# Refining a minibinder against a putative quinol monooxygenase

The target is a putative quinol monooxygenase from Alphaproteobacteria.

Target sequence: MSAIVHVVAVLETKPGTRDAVLAAFADNLPAVLAEKGCLKYVPTVDTETSAAPYGPDTIVVIEEWETQGDLDAHAVAPHMAKFSQRIGDHIIGRRIHVMTQA

Starting binder: NRLERRISYFQEQMEILKNLDEEDRKEYAELLKELKESLEERIKELEEEGDEEDEEYLLFLKYTIEFVRYFIRYFSQ

Predicted complex (target, then binder):
């Protein structure tokens, strides 16, 4: 049994653009959820009461994929290319952490 | 089972979108029509290939496309 692939993607947005990026995530979400092997895909932001907030310009995407191959296919899917073009001018930093259960 | 969980998760995420205002609803309906066409092509490809390893995914897509059709109608009012 292959282990589920966990992803934590930390996106830094230009000040004032986070809502536009979140709207792009919402528009893309049905396509991502329909991908082979997509078990979870959740754009998140800090709670109002976070003791250690990422900040007002950060989006953390929490994901789960059945296999590495499924994650690799996700990265090159046509809807992801369109999504990337839509948000590219808003993103100033990306960190993608691919993780497995300890 | 995992198939039921994926289908339910998809439906739950789509239900959240019912609260969109009129302008966002029209835009979303068009995005869903594009998705529907993509899913139709994918379903056809998987049926023609007939690979056993894709049977669960194919079934997932067949349920998912029905929700997509429903939400296209809902958002297109």
């Amino acid at each position: 049994m292959s282990a589920i692939v966990h992803v934590v993607a930390v996106l830094e947005t230009k000040p004032g653009t986070r809502d536009a990026v979140l709207a792009a995530f919402a528009d893309n979400l049905p396509a991502v959820l329909a991908e082979k092997g997509c078990l979870k895909y959740v754009p998140t932001v800090d709670t109002e009461t976070s003791a250690a907030p990422y900040g007002p310009d950060t989006i953390v995407v929490i994901e789960e994929w059945e296999t590495q191959g499924d994650l690799d296919a996700h990265a090159v899917a046509p809807h992801m290319a369109k999504f990337s073009q839509r948000i590219g001018d808003h993103i100033i930093g990306r960190r993608i952490h691919v993780m497995t259960q300890a | 089972n995992r198939l039921e969980r994926r289908i339910s998760y998809f439906q739950e995420q789509m239900e959240i979108l019912k609260n969109l205002d009129e302008e966002d609803r029209k835009e979303y309906a068009e995005l869903l029509k594009e998705l529907k066409e993509s899913l139709e092509e994918r379903i056809k490809e998987l049926e023609e290939e007939g690979d056993e390893e894709d049977e669960e995914y194919l079934l997932f897509l067949k349920y998912t496309i029905e929700f997509v059709r429903y939400f296209i109608r809902y958002f297109s009012q």

Every structure and every effect on binding described here comes from a prediction model, so each is a plausible estimate rather than a measurement.

## E22→L

The binder's E22 sits in the loop between its first two helices and makes no steady contact with the target. For E22→L, the model expects binding to rise, and this variant becomes the current lead.

The leucine makes no steady contact either. However, the binder's L17 now packs on the target's A26 and P30, and the binder's E27 no longer lies close to the like-charged target D27. Removing the glutamate may let this end of the binder settle more comfortably.

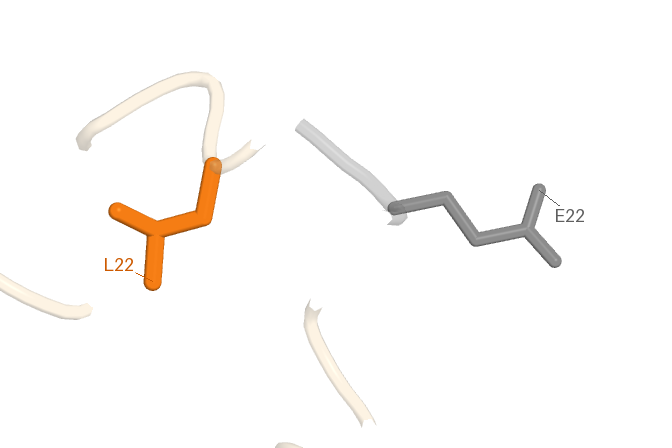
E22→L, with the old binder laid onto the new pose and the old side chain gray, the new one orange and no target residue (blue in close-ups) near enough to draw. These views use one predicted model apiece and draw its polar contacts as dashes; the discussion ignores those that don't recur across predictions.

## F10→M, Y28→W and Y57→I

In helix 1, F10 packs on the target's P30 and L33. Y28, in helix 2, lies against target D27 and hydrogen-bonds to the backbone of A26. Y57, in helix 3, hydrogen-bonds to the backbone of target A34 and K36 and packs on E35 and K36.

If these swaps are introduced, the predicted verdict is severe impairment. The model can no longer place the binder with confidence. All three helices have a contact residue altered, so no single swap can be blamed.

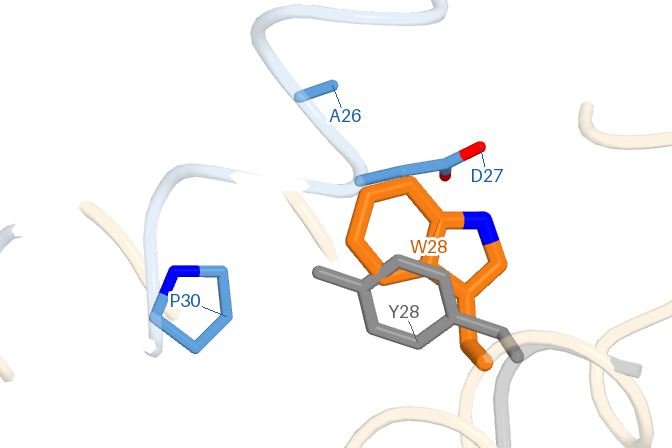
Y28→W beside target A26, D27 and P30, with the variant laid onto the earlier pose.

## L17→F, L32→E and F60→Y

L17 in helix 1 packs on target A26 and P30, L32 in helix 2 on P30, and F60 in helix 3 on A34. Following these swaps, the modelled complex is much less stable.

F17 lies against target A26 and D27, E32 only grazes P30, and Y60 hydrogen-bonds to the backbone of L33. The binder's L61 picks up target A34, while its Y28 loses the bond to A26. One plausible cost is the uncovering of P30, whose nonpolar ring suits leucine better than glutamate.

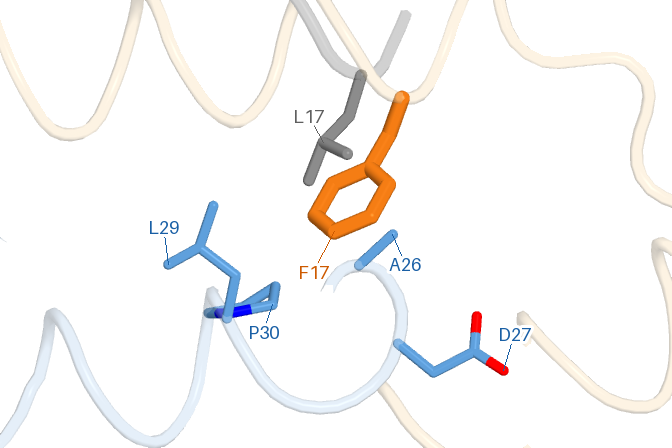
L17→F near target A26, D27, L29 and P30.

## E45→R

The binder's E45, in helix 2, has no lasting contact with the target. E45→R is likely a wash for predicted binding and is not kept.

The arginine also stays clear of the target, which probably explains why reversing the charge matters so little. A new hydrogen bond from the binder's R42 to the backbone of target A34 brings no evident benefit.

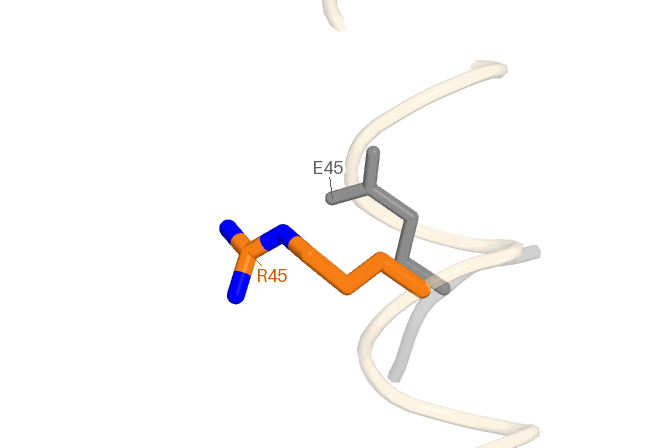
E45→R, with no target residue close enough to draw.

## Y28→F, L32→F and T64→Q

Y28 bonds to the backbone of target A26 and packs on D27, L32 covers P30, and T64 in helix 3 just brushes A34. For this combination, the model expects binding to fall sharply.

F28 lacks the hydroxyl for the bond and scarcely reaches target D27. F32 still packs on P30, and Q64 grazes L33. Poor fit of the new side chains is possible, but the contacts do not single out a cause.

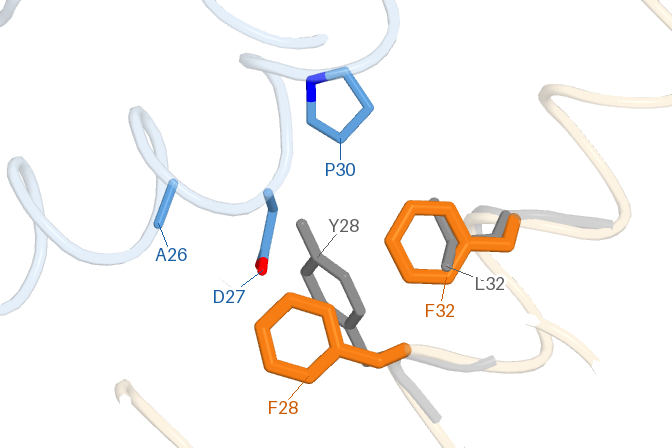
Y28→F and L32→F near target A26, D27 and P30.

## Q13→M, D54→I and F60→M

Q13 in helix 1 packs on target L33. In helix 3, D54 forms a salt bridge with target K36, and F60 rests on A34. With these swaps, the predicted verdict is heavy impairment.

No reliable pose emerges. Isoleucine cannot pair with a lysine's charge, and methionine lacks phenylalanine's flat face, so helix 3 may lose its footing, although Q13→M could also contribute.

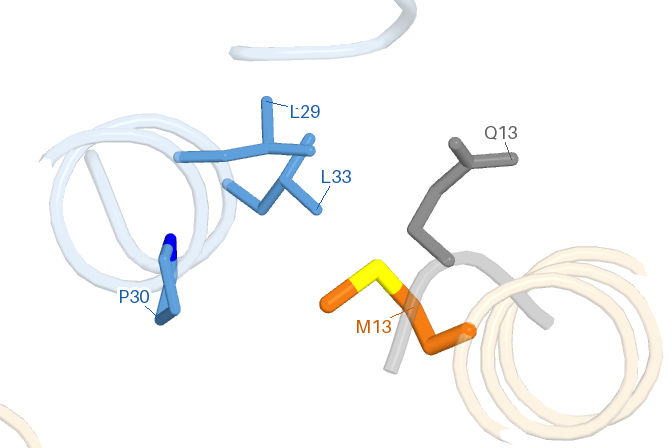
Q13→M near target L29, P30 and L33, with the variant laid onto the earlier pose.

## L39→I

The binder's L39, in helix 2, lightly touches target A34. Following L39→I, the modelled complex is about equally stable, and the lead is unchanged.

Isoleucine makes the same glancing contact. This marginal position apparently accepts either shape of aliphatic side chain.

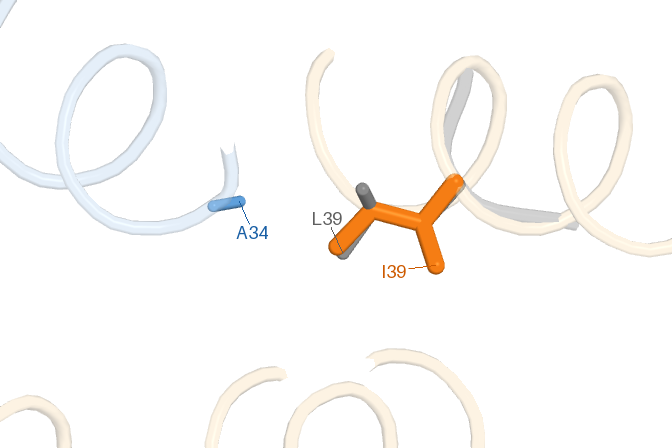
L39→I beside target A34.

## R2→Q, L35→N and Y57→F

R2 in helix 1 forms a salt bridge with target E66, and L35 in helix 2 packs on P30 and A31. Y57 holds the target's A34–K36 stretch through packing and backbone hydrogen bonds. Together, these swaps are likely a major setback for predicted binding.

The model finds no convincing placement. Asparagine puts a polar amide against a nonpolar patch, and phenylalanine lacks the tyrosine's hydrogen-bonding hydroxyl. Either could be costly, but neither is tested alone.

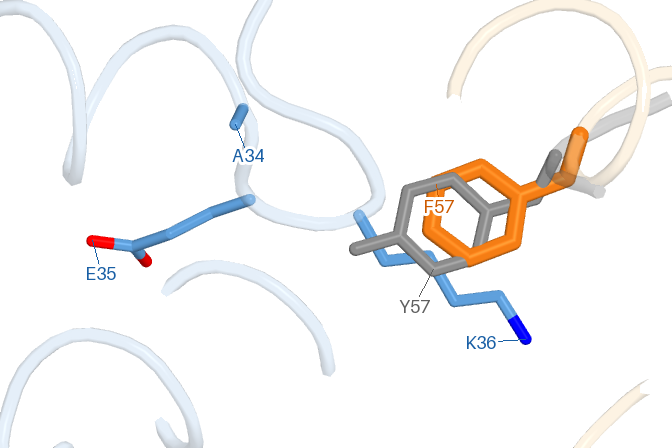
Y57→F beside target A34, E35 and K36, with the variant laid onto the earlier pose.

## Y28→M

Y28 still packs on target D27 and bonds to the backbone of A26. For Y28→M, the model expects binding to rise, and the swap joins the current lead.

Methionine keeps the packing on target D27 but gives up the hydrogen bond, and the binder's E27 moves back near D27. The gain despite both changes suggests that a slim, flexible chain fits here better than a ring. It also makes the missing bond a doubtful explanation for the earlier losses.

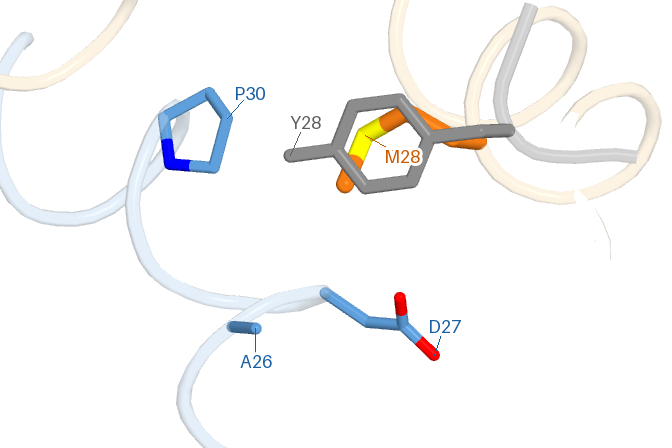
Y28→M near target A26, D27 and P30.

## E27→T, L31→I and S38→V

All three positions lie in helix 2. E27 holds its negative charge near target D27, L31 packs on that same aspartate, and S38 has no steady target contact. If these swaps are introduced, the predicted verdict is little change, and none is retained.

I31 keeps the packing, while T27 and V38 make no lasting contact. The repulsion disappears without an overall gain, so it may be weak.

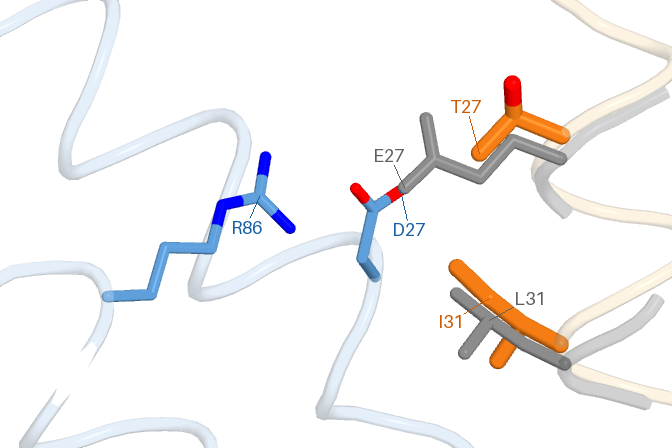
L31→I and E27→T, with target D27 and R86.

## L17→F, L22→K and Y57→I

L17 now packs on target A26, L29 and P30. The binder's L22 has no steady contact, and Y57 grips target A34–K36. Following these swaps, the modelled complex is far less stable.

The pose becomes uncertain. L17→F and Y57→I have each appeared in another strongly disfavored variant, which casts suspicion on both without isolating either.

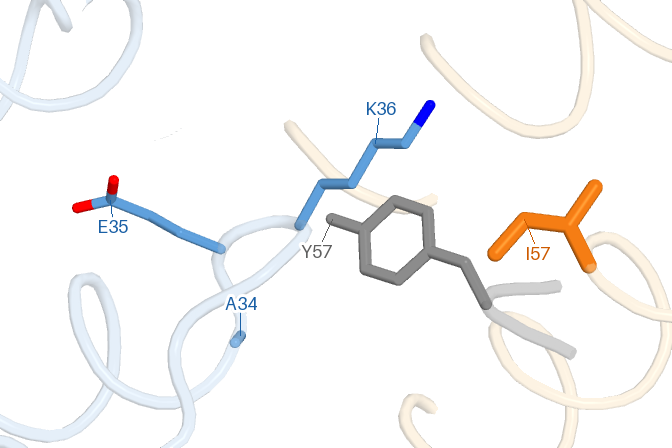
Y57→I beside target A34, E35 and K36, with the variant laid onto the earlier pose.

## L31→I

Here L31, which packs on target D27, is changed by itself. L31→I is likely a wash for predicted binding, and the lead keeps its leucine.

Isoleucine lies against the same residue, suggesting that the contact is insensitive to where the side chain branches.

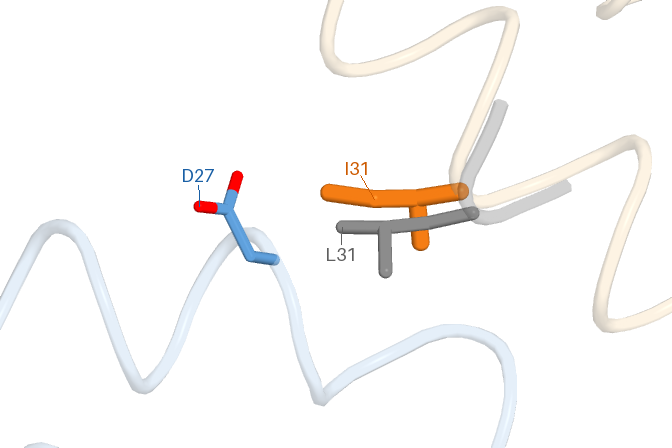
L31→I against target D27.

## E23→V, L31→I and E55→K

Neither E23, in the binder's loop, nor E55, in helix 3, contacts the target steadily, while L31 packs on target D27. For this set, the model expects binding to rise, and all three swaps enter the current lead.

V23 brushes target A26, I31 stays on D27, and K55 makes no steady contact. The binder's L22 now packs on the target's L22 and A23. Since L31→I alone is neutral, the gain probably involves one or both of the other swaps. Shedding negative charge may ease the approach to a target helix that carries D19 and D27.

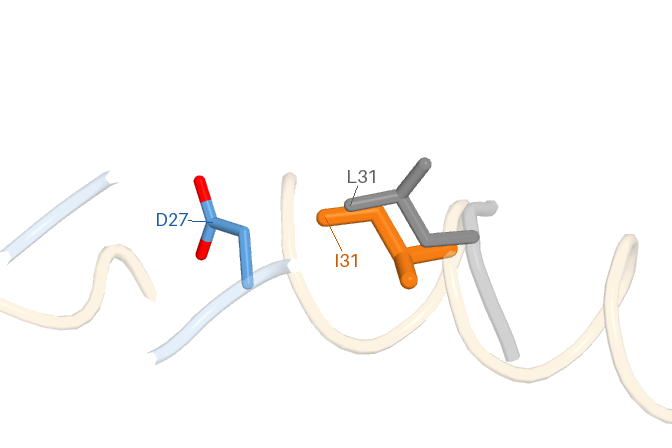
L31→I beside target D27.

## T64→V

In the current lead, T64 of helix 3 has no steady target contact. With T64→V, the predicted verdict is essentially no change, so the swap is set aside.

Valine resembles threonine in size, with a methyl replacing the hydroxyl. It skims target A34, probably too lightly to matter.

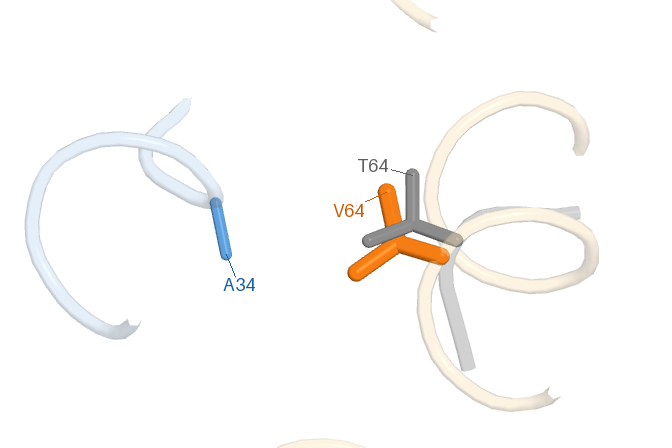
T64→V near target A34.

## L22→G

The binder's L22 packs on the target's L22 and A23. Following L22→G, the modelled complex is about as stable as before, and the leucine stays.

Glycine retains only a faint touch on target A23. The leucine's packing therefore seems dispensable, and the earlier benefit of E22→L may owe more to losing glutamate than to gaining leucine.

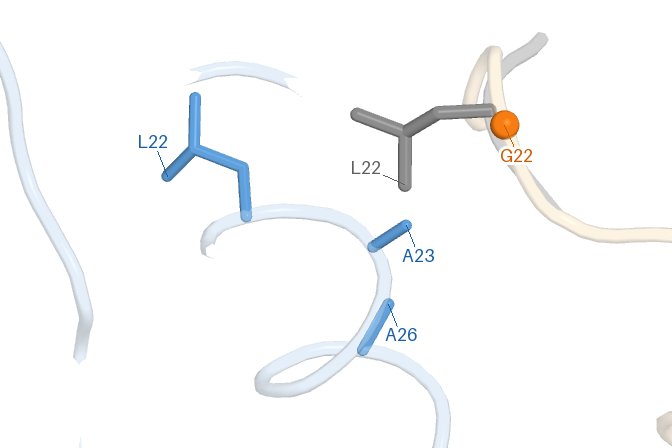
L22→G near target L22, A23 and A26.

## R2→M, E41→K and Y63→I

R2 pairs with target E66, whereas E41 in helix 2 and Y63 in helix 3 make no steady target contact. These swaps are likely a wash for predicted binding and are not carried forward.

M2 packs on the target's L39, and K41 and I63 remain out of contact. The binder's R5 forms a salt bridge with target E64, which may help offset the one that is lost.

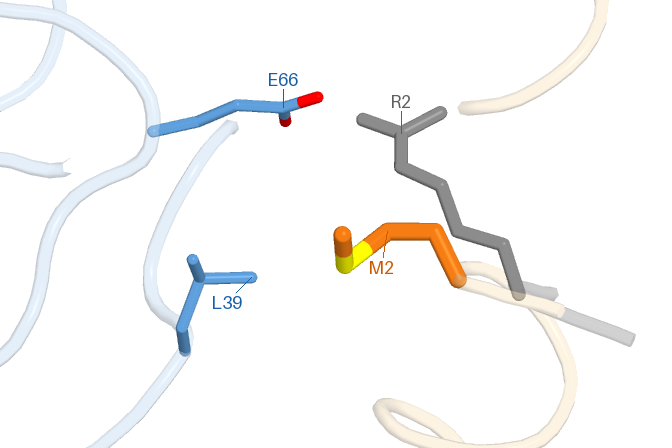
R2→M with target L39 and E66.

## R2→M, L20→N and E27→T

R2 again starts paired with target E66. L20, in the loop, grazes target A26, and E27 sits near the like charge of D27. For these swaps, the model expects binding to rise, and the variant becomes the current lead.

M2, N20 and T27 only lightly touch target L39, A26 and D27, respectively, but the binder's M28 gains packing on P30. Closer cover of the proline and relief of repulsion may both help. R2→M and E27→T each appeared in neutral variants, so L20→N may matter, though it is never isolated.

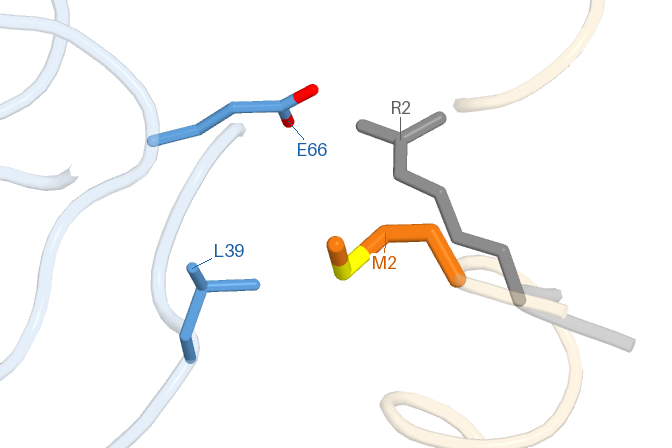
R2→M near target L39 and E66.

## F10→Y, M14→D and L35→F

F10 packs on target L33, M14 of helix 1 on P30, and L35 on P30 and A31. If these swaps are introduced, the predicted verdict is severe impairment.

The model cannot settle on a pose. Burying an aspartate against proline is probably costly, and the added hydroxyl at 10 and bulk at 35 could disturb the same nonpolar patch.

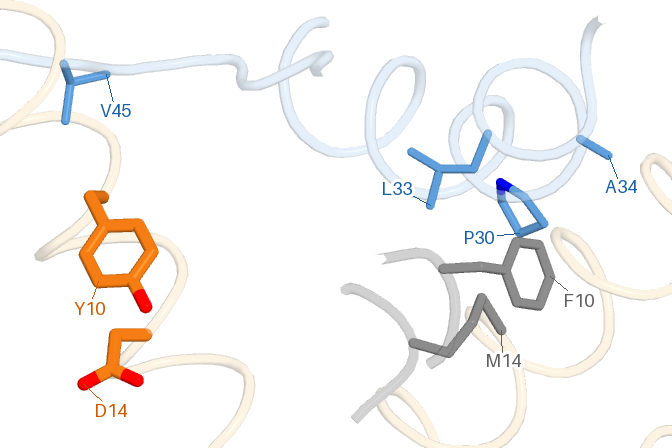
F10→Y and M14→D near target P30, L33, A34 and V45, with the variant laid onto the earlier pose.

## M14→Y, L22→S and Y57→W

M14 covers target P30, and the binder's L22 packs on target D19, L22 and A23. Y57 bonds to the backbone of target A34 and K36 and packs on E35 and K36. Following these swaps, the modelled complex is much less stable, and the lead stands.

Y14 packs on target P30 and L33, S22 loses contact, and the binder's Y9 reaches target V42. W57 keeps the bond to A34 and the packing on K36, but loses the K36 bond and the E35 contact. Because glycine is tolerated at 22, the larger side chains at 14 and 57 are the likelier causes.

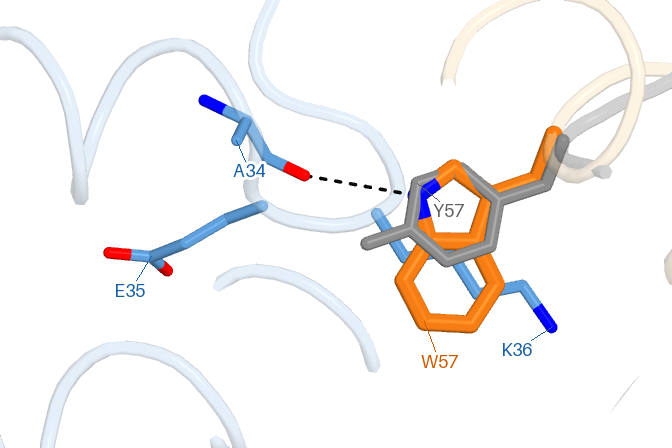
Y57→W beside target A34, E35 and K36.

## What the predictions favor

The best design carries R2→M, L20→N, E22→L, E23→V, E27→T, Y28→M, L31→I and E55→K. It is predicted to bind far better than the starting binder, with a confidently modelled interface.

Final binder: NMLERRISYFQEQMEILKNNDLVDRKTMAEILKELKESLEERIKELEEEGDEEDKEYLLFLKYTIEFVRYFIRYFSQ

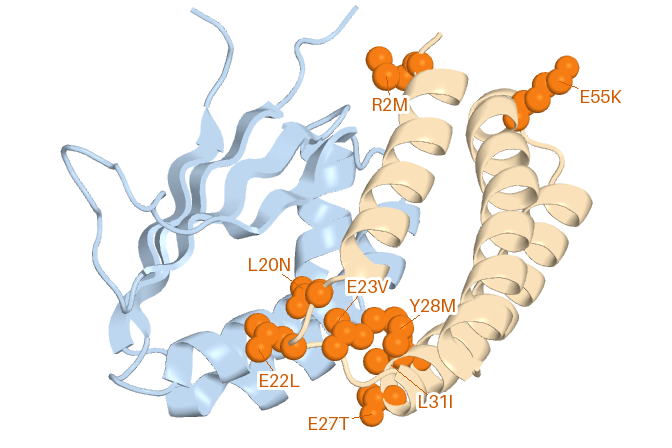
The final complex, with the target pale blue, the binder pale orange and the side chains that differ from the start shown as orange spheres.

The predictions favor nonpolar cover for the target helix running from A26 to A34. The binder's M14, L17, M28, L32 and L35 surround target P30, while F10 and Q13 meet L33, I31 meets D27, and F60 meets A34. Around the proline, leucine and methionine appear well suited, and methionine is preferred to tyrosine at 28.

Beside this patch, the binder's Y9 packs on target L33, L39 and K40 and bonds to the backbone of Y41, with R6 also resting on L39. Neither is varied here. The target's E35–K36 loop appears to want a tyrosine at 57 to bond with its backbone and an acid at 54 to pair with K36.

The predictions argue against charged or polar groups at binder positions 14, 32 and 35, new aromatic rings around target P30, and replacing Y57. These warnings all come from combined swaps, so each remains an inference. The gains arise mostly around the binder's first loop and the start of helix 2, where the favored designs shed glutamates and leave the central packing intact.